# Shaping a minibinder against DNA-entry nuclease

The target is a protein annotated as DNA-entry nuclease, and the sequence used here may be one domain of it. Its binding site spans helices and loops, where hydrophobic side chains lie among acidic ones.

Target sequence: MRETKQRRKVLDENDRMDGITFDKLGRMNYHPDFHTNHKSRMSLDEIIYMCKYYEIDGPRTISFAIGRTEHTVMSKVYLLRKAGNFEKYKFMTDDEWLELIS

Starting minibinder, 84 residues long: SIELILRFLRKQVKKNGEIVKEYEVDDIHVLIGKITSNDKPFAMFMALQPGPFRLAIDIIPVGDKSDEEIIKEGEEFVERIKKR

The two are predicted to dock like this:
């Protein structure tokens, strides 16, 4: 009779900073130490922050601020612009944004 | 406003970590977080200057460094920002 295997916790090299790699456009690939919110749905407050400061800070700084890859940030901005929604979030008032952050 | 930006950044840090220190020097607002990903701690240093708002971020592994040592590295980060 086979012994039932407990799912083992693996602490592997993906948890290390020395696993930093880049794509051919120079964007940092997914790294668990930097992109801690990867695969989670981007919240509305994150979208607003990103749209407000994307053009000022650029995708790498935004990527670090919200814990998502540059690819995710740039793709979301592209889709929001294509849908005509980017400027709506960029120019959202502080009062409107405060209600969403709280 | 700068206060709203800081509130958002604190919220982002607190998702996976804690605020180690927050202070203001030479019109630079500094936010230092300690974030854990897969049981590996690292520090996030954020420097925000008011209007036009500029955010600079640096992230380093911290291993077993004390909060005191992390804060000292944050001061070095701020000195680099002042030279920009």
């Amino acid at each position: 009779m086979r012994e039932t295997k407990q799912r083992r916790k693996v602490l592997d090299e993906n948890d290390r900073m020395d696993g930093i790699t880049f794509d051919k456009l120079g964007r940092m690939n997914y790294h668990p130490d930097f992109h801690t919110n990867h695969k989670s749905r981007m919240s509305l407050d994150e979208i607003i922050y990103m749209c407000k400061y994307y053009e000022i800070d650029g995708p790498r700084t935004i990527s670090f601020a919200i814990g998502r890859t540059e690819h995710t940030v740039m793709s979301k901005v592209y889709l929001l612009r294509k849908a005509g929604n980017f400027e709506k979030y960029k120019f959202m008032t502080d009062d409107e944004w405060l209600e969403l952050i709280s | 406003s700068i206060e709203l930006i800081l509130r958002f950044l604190r919220k982002q840090v607190k998702k996976n970590g804690e605020i180690v220190k927050e202070y203001e020097v030479d019109d630079i607002h500094v936010l230092i977080g300690k974030i854990t990903s897969n049981d590996k701690p690292f520090a996030m240093f954020m420097a925000l200057q008011p209007g036009p708002f500029r955010l600079a971020i640096d992230i380093i592994p911290v291993g077993d460094k004390s909060d005191e040592e992390i804060i000292k590295e944050g001061e070095e980060f701020v000195e680099r920002i002042k030279k920009r």

Every structure and binding effect below, however plausible, is a prediction rather than a measurement. Each trial makes one mutation in the best design so far and is compared with that design.

## The target's loops and the binder residues nearby

Trial 1, Asp39Ser, leaves predicted binding about the same. Neither side chain keeps steady contact with the target from this binder loop. The binder shifts, and its Lys15 trades a salt bridge with target Glu46 for a hydrogen bond to target Asn37. The mutation is not kept.

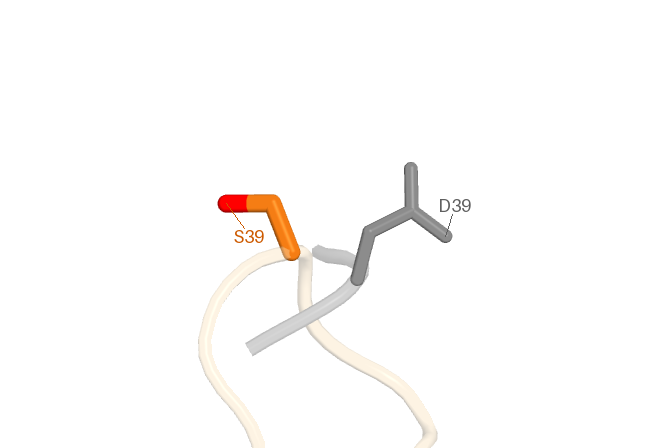
Asp39Ser, with the old binder laid onto the new pose, the old side chain gray and the new one orange; target residues, blue in close-ups, are too distant to appear here. Throughout, dashed lines are the polar contacts of just the one model drawn; a bond that most other predictions lack is treated as absent in the text.

In trial 2, Asn16Thr, the design is predicted to bind about as tightly as before. Asparagine, in the binder's first helix, hydrogen-bonds to target Thr36, whereas threonine rests against it. Among other changes, binder Lys40 gains a salt bridge with target Asp18, while binder Lys15 loses its bridge to target Glu46. Gains and losses may cancel, and Asn16 stays.

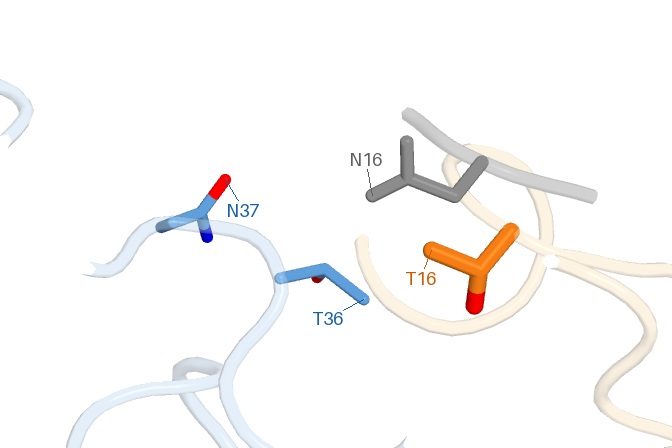
Asn16Thr beside target Thr36 and Asn37.

## The first helix and fourth strand against the target's helices

Trial 3, Leu9Tyr, gives a design predicted to bind much more weakly. The leucine, in the first helix, only grazes target Tyr49 and Ala65. With tyrosine, the binder cannot be placed reliably, so its contacts are unknown. Perhaps the gap is too small for a rigid ring.

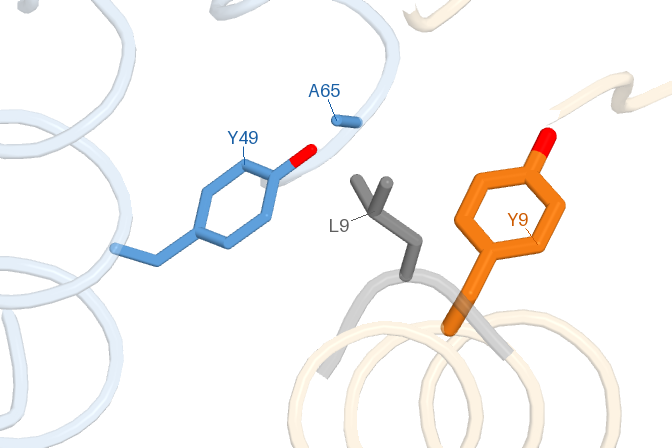
Leu9Tyr with target Tyr49 and Ala65.

With Phe8Tyr in trial 4, the binder is predicted to bind far more weakly. The phenylalanine reaches from the first helix to target Asp45, Glu46, Tyr49, Ile66 and Trp97, while the variant has no dependable bound arrangement. Tyrosine adds only a hydroxyl, which suggests that this pocket lacks either room or a suitable hydrogen-bond partner for it.

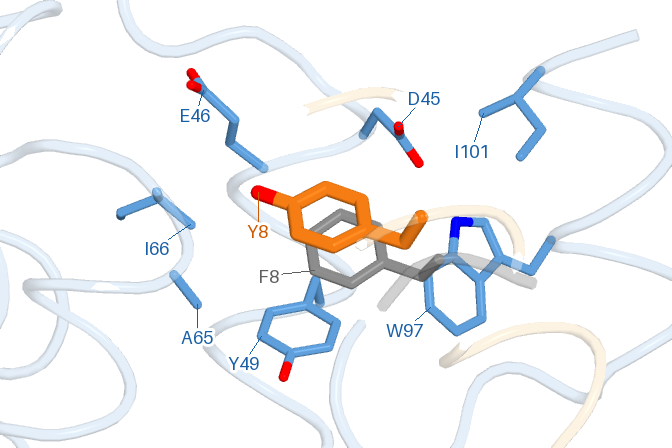
Phe8Tyr among target Asp45, Glu46, Tyr49, Ile66 and Trp97.

Trial 5 makes Leu55Ile, and predicted binding is much weaker. Leucine, on the binder's fourth strand, lies against target Thr61, but the isoleucine variant yields no trustworthy complex. The two side chains are equal in size and similarly hydrophobic, so shape probably matters here.

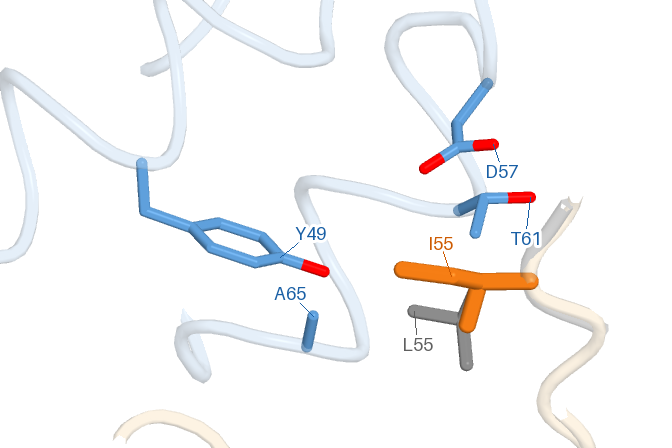
Leu55Ile, with the variant laid onto the earlier design's pose, near target Tyr49, Asp57, Thr61 and Ala65.

The Leu4Glu design of trial 6 is predicted to bind much more weakly. The leucine, early in the first helix, nestles against target Asp94, Trp97 and Leu98. With glutamate, the binder's placement is uncertain. A negative charge probably suits neither the hydrophobic neighbours nor the aspartate.

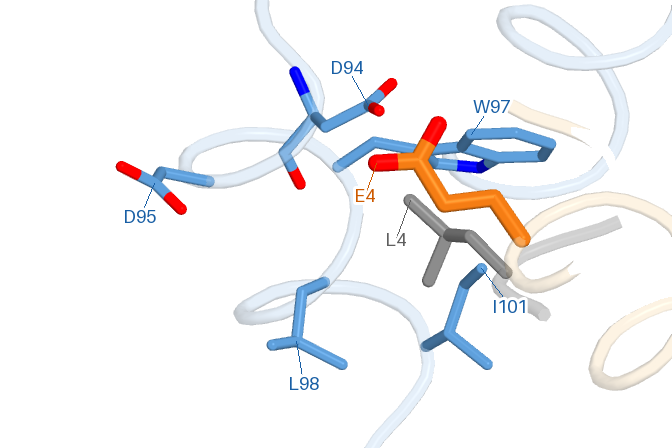
Leu4Glu, with the variant laid onto the earlier design's pose, near target Asp94, Trp97 and Leu98.

Trial 7, Leu55Glu, weakens predicted binding. Glutamate retains leucine's contact with target Thr61 and adds packing and hydrogen bonds with target Tyr49 and Asp57, the latter bond through its own backbone. However, it brings a negative charge close to that aspartate, and binder Lys15 loses its salt bridge. Repulsion may outweigh the added contacts. The starting sequence remains the best design so far.

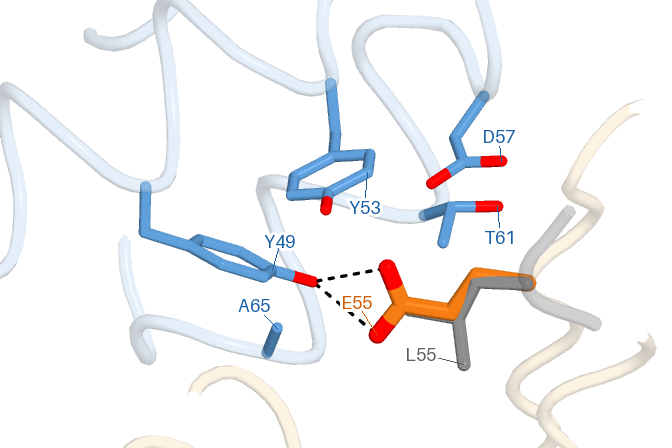
Leu55Glu with target Tyr49, Asp57 and Thr61.

In trial 8, Leu4Val, the design is predicted to bind much more tightly. Valine touches target Asp94, Trp97 and Leu98, just as leucine does, but the binder settles differently. Its Arg7 gains a salt bridge with target Asp45, and its Asn16 and Pro52 come to rest against target Thr36 and Ile56, respectively. A shorter side chain that remains hydrophobic may let the rest of the interface fit better. Val4 is carried forward.

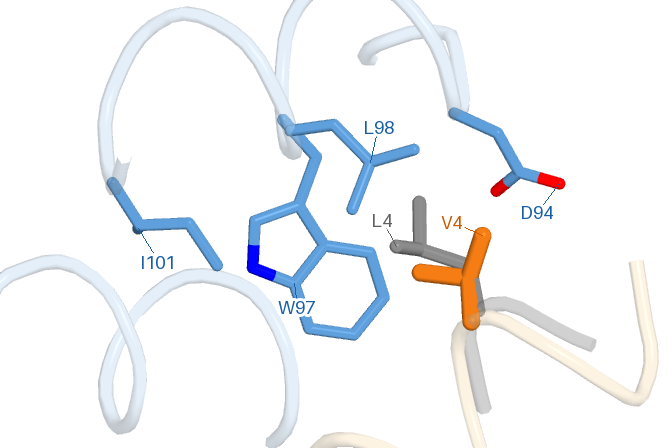
Leu4Val against target Asp94, Trp97, Leu98 and Ile101.

Trial 9 adds Arg54Lys, and the result is predicted to bind more tightly. At this fourth-strand position, both residues lie against target Ile56 and hydrogen-bond to its backbone, so the contacts do not explain the gain. Lys54 joins Val4 in the best design so far.

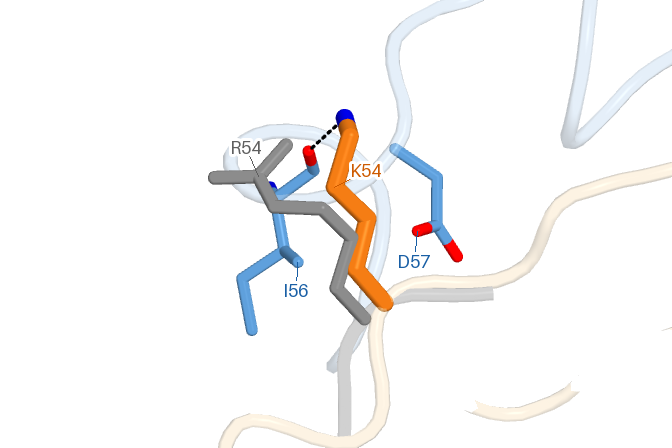
Arg54Lys beside target Ile56 and Asp57.

## The third strand and the polar rim

With Phe42Val in trial 10, the binder is predicted to bind more tightly. Both side chains reach from the third strand to target Met17 and Asp33. Valine favors strand conformations and may fit more easily beside these loops, though the unchanged contacts cannot confirm this. Val42 is kept as well.

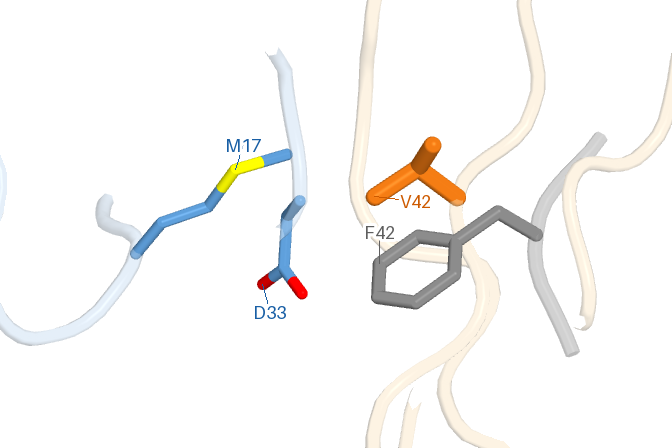
Phe42Val with target Met17 and Asp33.

Trial 11, Lys65Met, makes little difference to predicted binding. Neither residue in this binder loop holds a lasting contact with the target. Binder Lys40 loses a salt bridge with target Asp18, apparently at little cost. Lys65 stays.

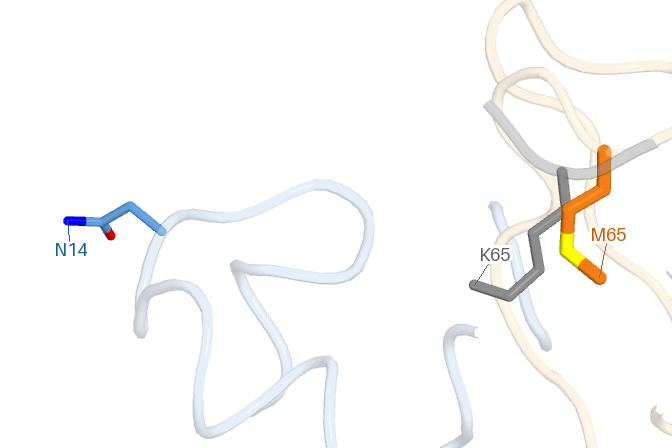
Lys65Met near target Asn14.

The Lys15His design of trial 12 is predicted to bind far more weakly. Lysine, in the first helix, forms a salt bridge with target Glu46, whereas the variant has no reliable placement. Histidine is shorter and mostly uncharged, so it probably replaces lysine poorly. Yet the same bridge disappears harmlessly in trials 1 and 2, so its loss alone is an incomplete explanation.

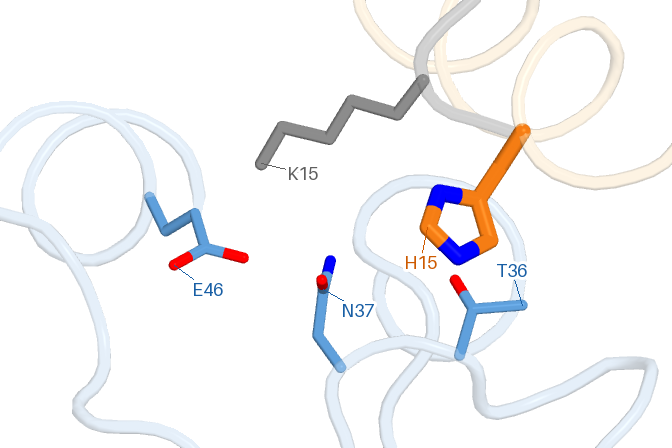
Lys15His with target Thr36, Asn37 and Glu46.

Trial 13 makes Ser37Gln, and the design is predicted to bind more weakly. Serine, in a binder loop, just brushes target Thr36, while glutamine finds no steady partner. The salt bridge between binder Arg7 and target Asp45 also disappears, which may matter more than the local change. Ser37 stays.

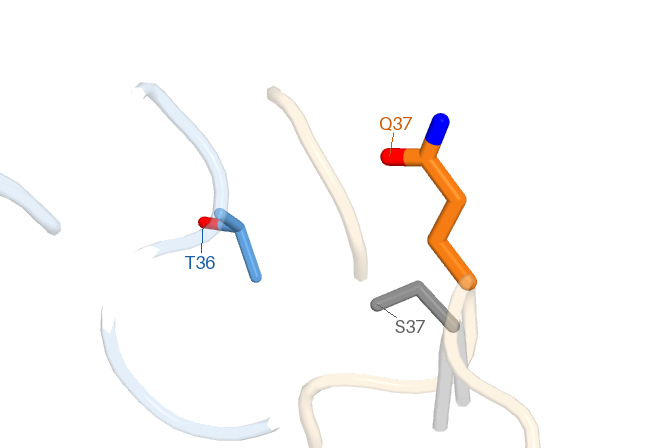
Ser37Gln beside target Thr36.

After Lys11Arg in trial 14, predicted binding is weaker. Arginine preserves this first-helix position's salt bridge with target Asp45, and also touches target Ile101 and hydrogen-bonds to its backbone. Other contacts appear elsewhere, but binder Arg7 loses its own bridge to that aspartate. The two arginines may compete for one partner. Lys11 is retained.

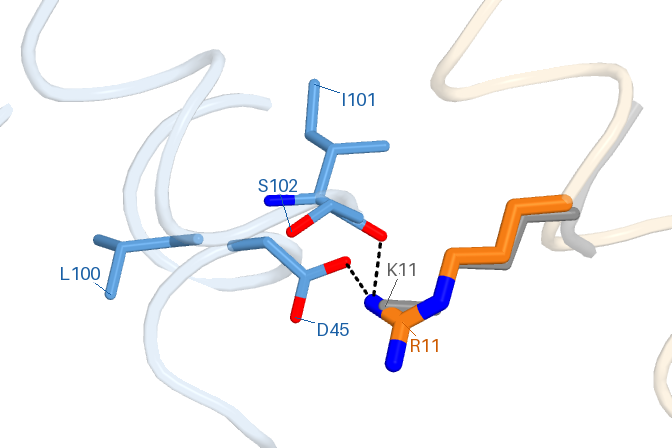
Lys11Arg with target Asp45 and Ile101.

## The surface around target Ile56 and Asp57

Trial 15, Pro52Val, leaves predicted binding essentially level. Either residue in this binder loop leans on target Ile56, suggesting that both small nonpolar side chains serve. Binder Lys40 and Val42 lose their contacts with target Asp18 and Met17, respectively, without evident penalty. Pro52 stays.

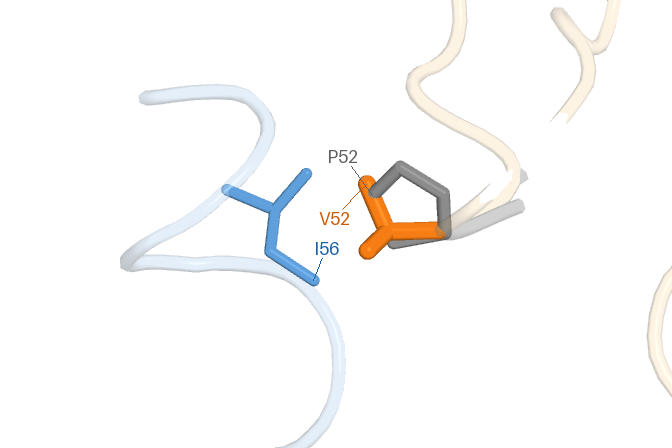
Pro52Val against target Ile56.

In trial 16, Leu55Trp, the design is predicted to bind much more weakly. Leucine touches target Thr61 and makes a backbone hydrogen bond to target Asp57, while tryptophan only skims target Met1 and Asp57. The binder moves, and its Arg7 and Lys40 lose their salt bridges. The bulky ring probably cannot fit where leucine does, and the mutation is dropped.

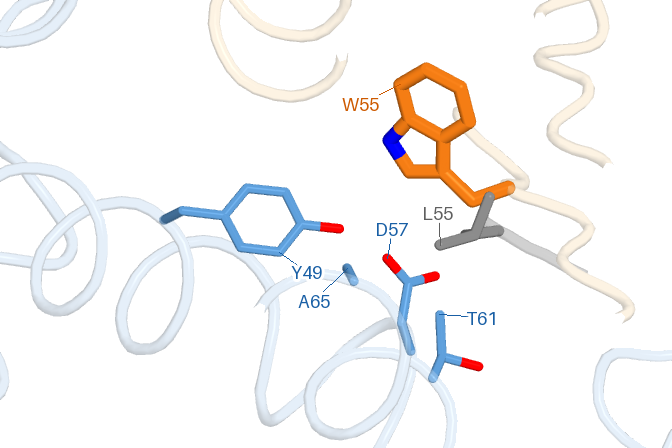
Leu55Trp with target Tyr49, Asp57, Thr61 and Ala65.

## The whole interface

The best design overall carries Leu4Val, Phe42Val and Arg54Lys. It is predicted to bind much more tightly than the starting design, and its interface is modelled with confidence.

Final sequence: SIEVILRFLRKQVKKNGEIVKEYEVDDIHVLIGKITSNDKPVAMFMALQPGPFKLAIDIIPVGDKSDEEIIKEGEEFVERIKKR

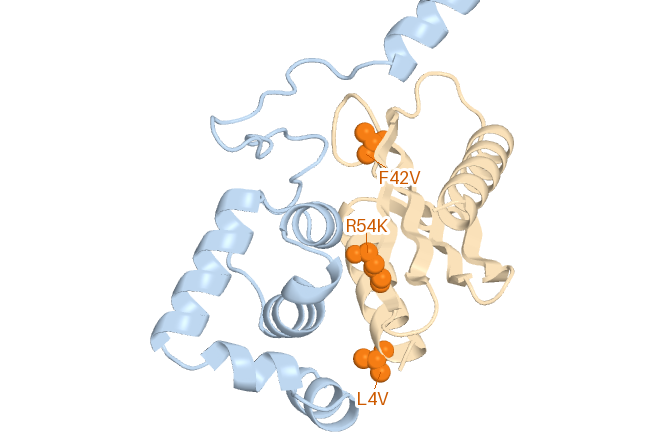
The final complex, with the target pale blue, the binder pale orange and the side chains that differ from the start as orange spheres.

The predictions favor closely fitted hydrophobic side chains on the binder's first helix: a compact valine at position 4, phenylalanine at 8 and leucine at 9. On the strands, they favor valine at 42, lysine at 54 and especially leucine at 55, where all the replacements tried fare worse. Binder Ile5, Ile57 and Ile59 add packing against target Tyr53, Phe64 and Phe34, though no trial tests them.

Around this core, the predictions favor positive charges facing the target's acids, with binder Arg7 and Lys11 at target Asp45 and binder Lys15 at target Glu46. They argue against glutamate at binder positions 4 and 55, tyrosine at 8 and 9, isoleucine or tryptophan at 55, arginine at 11, histidine at 15 and glutamine at 37. On this surface, matching shape and charge appears to count for more than adding contacts.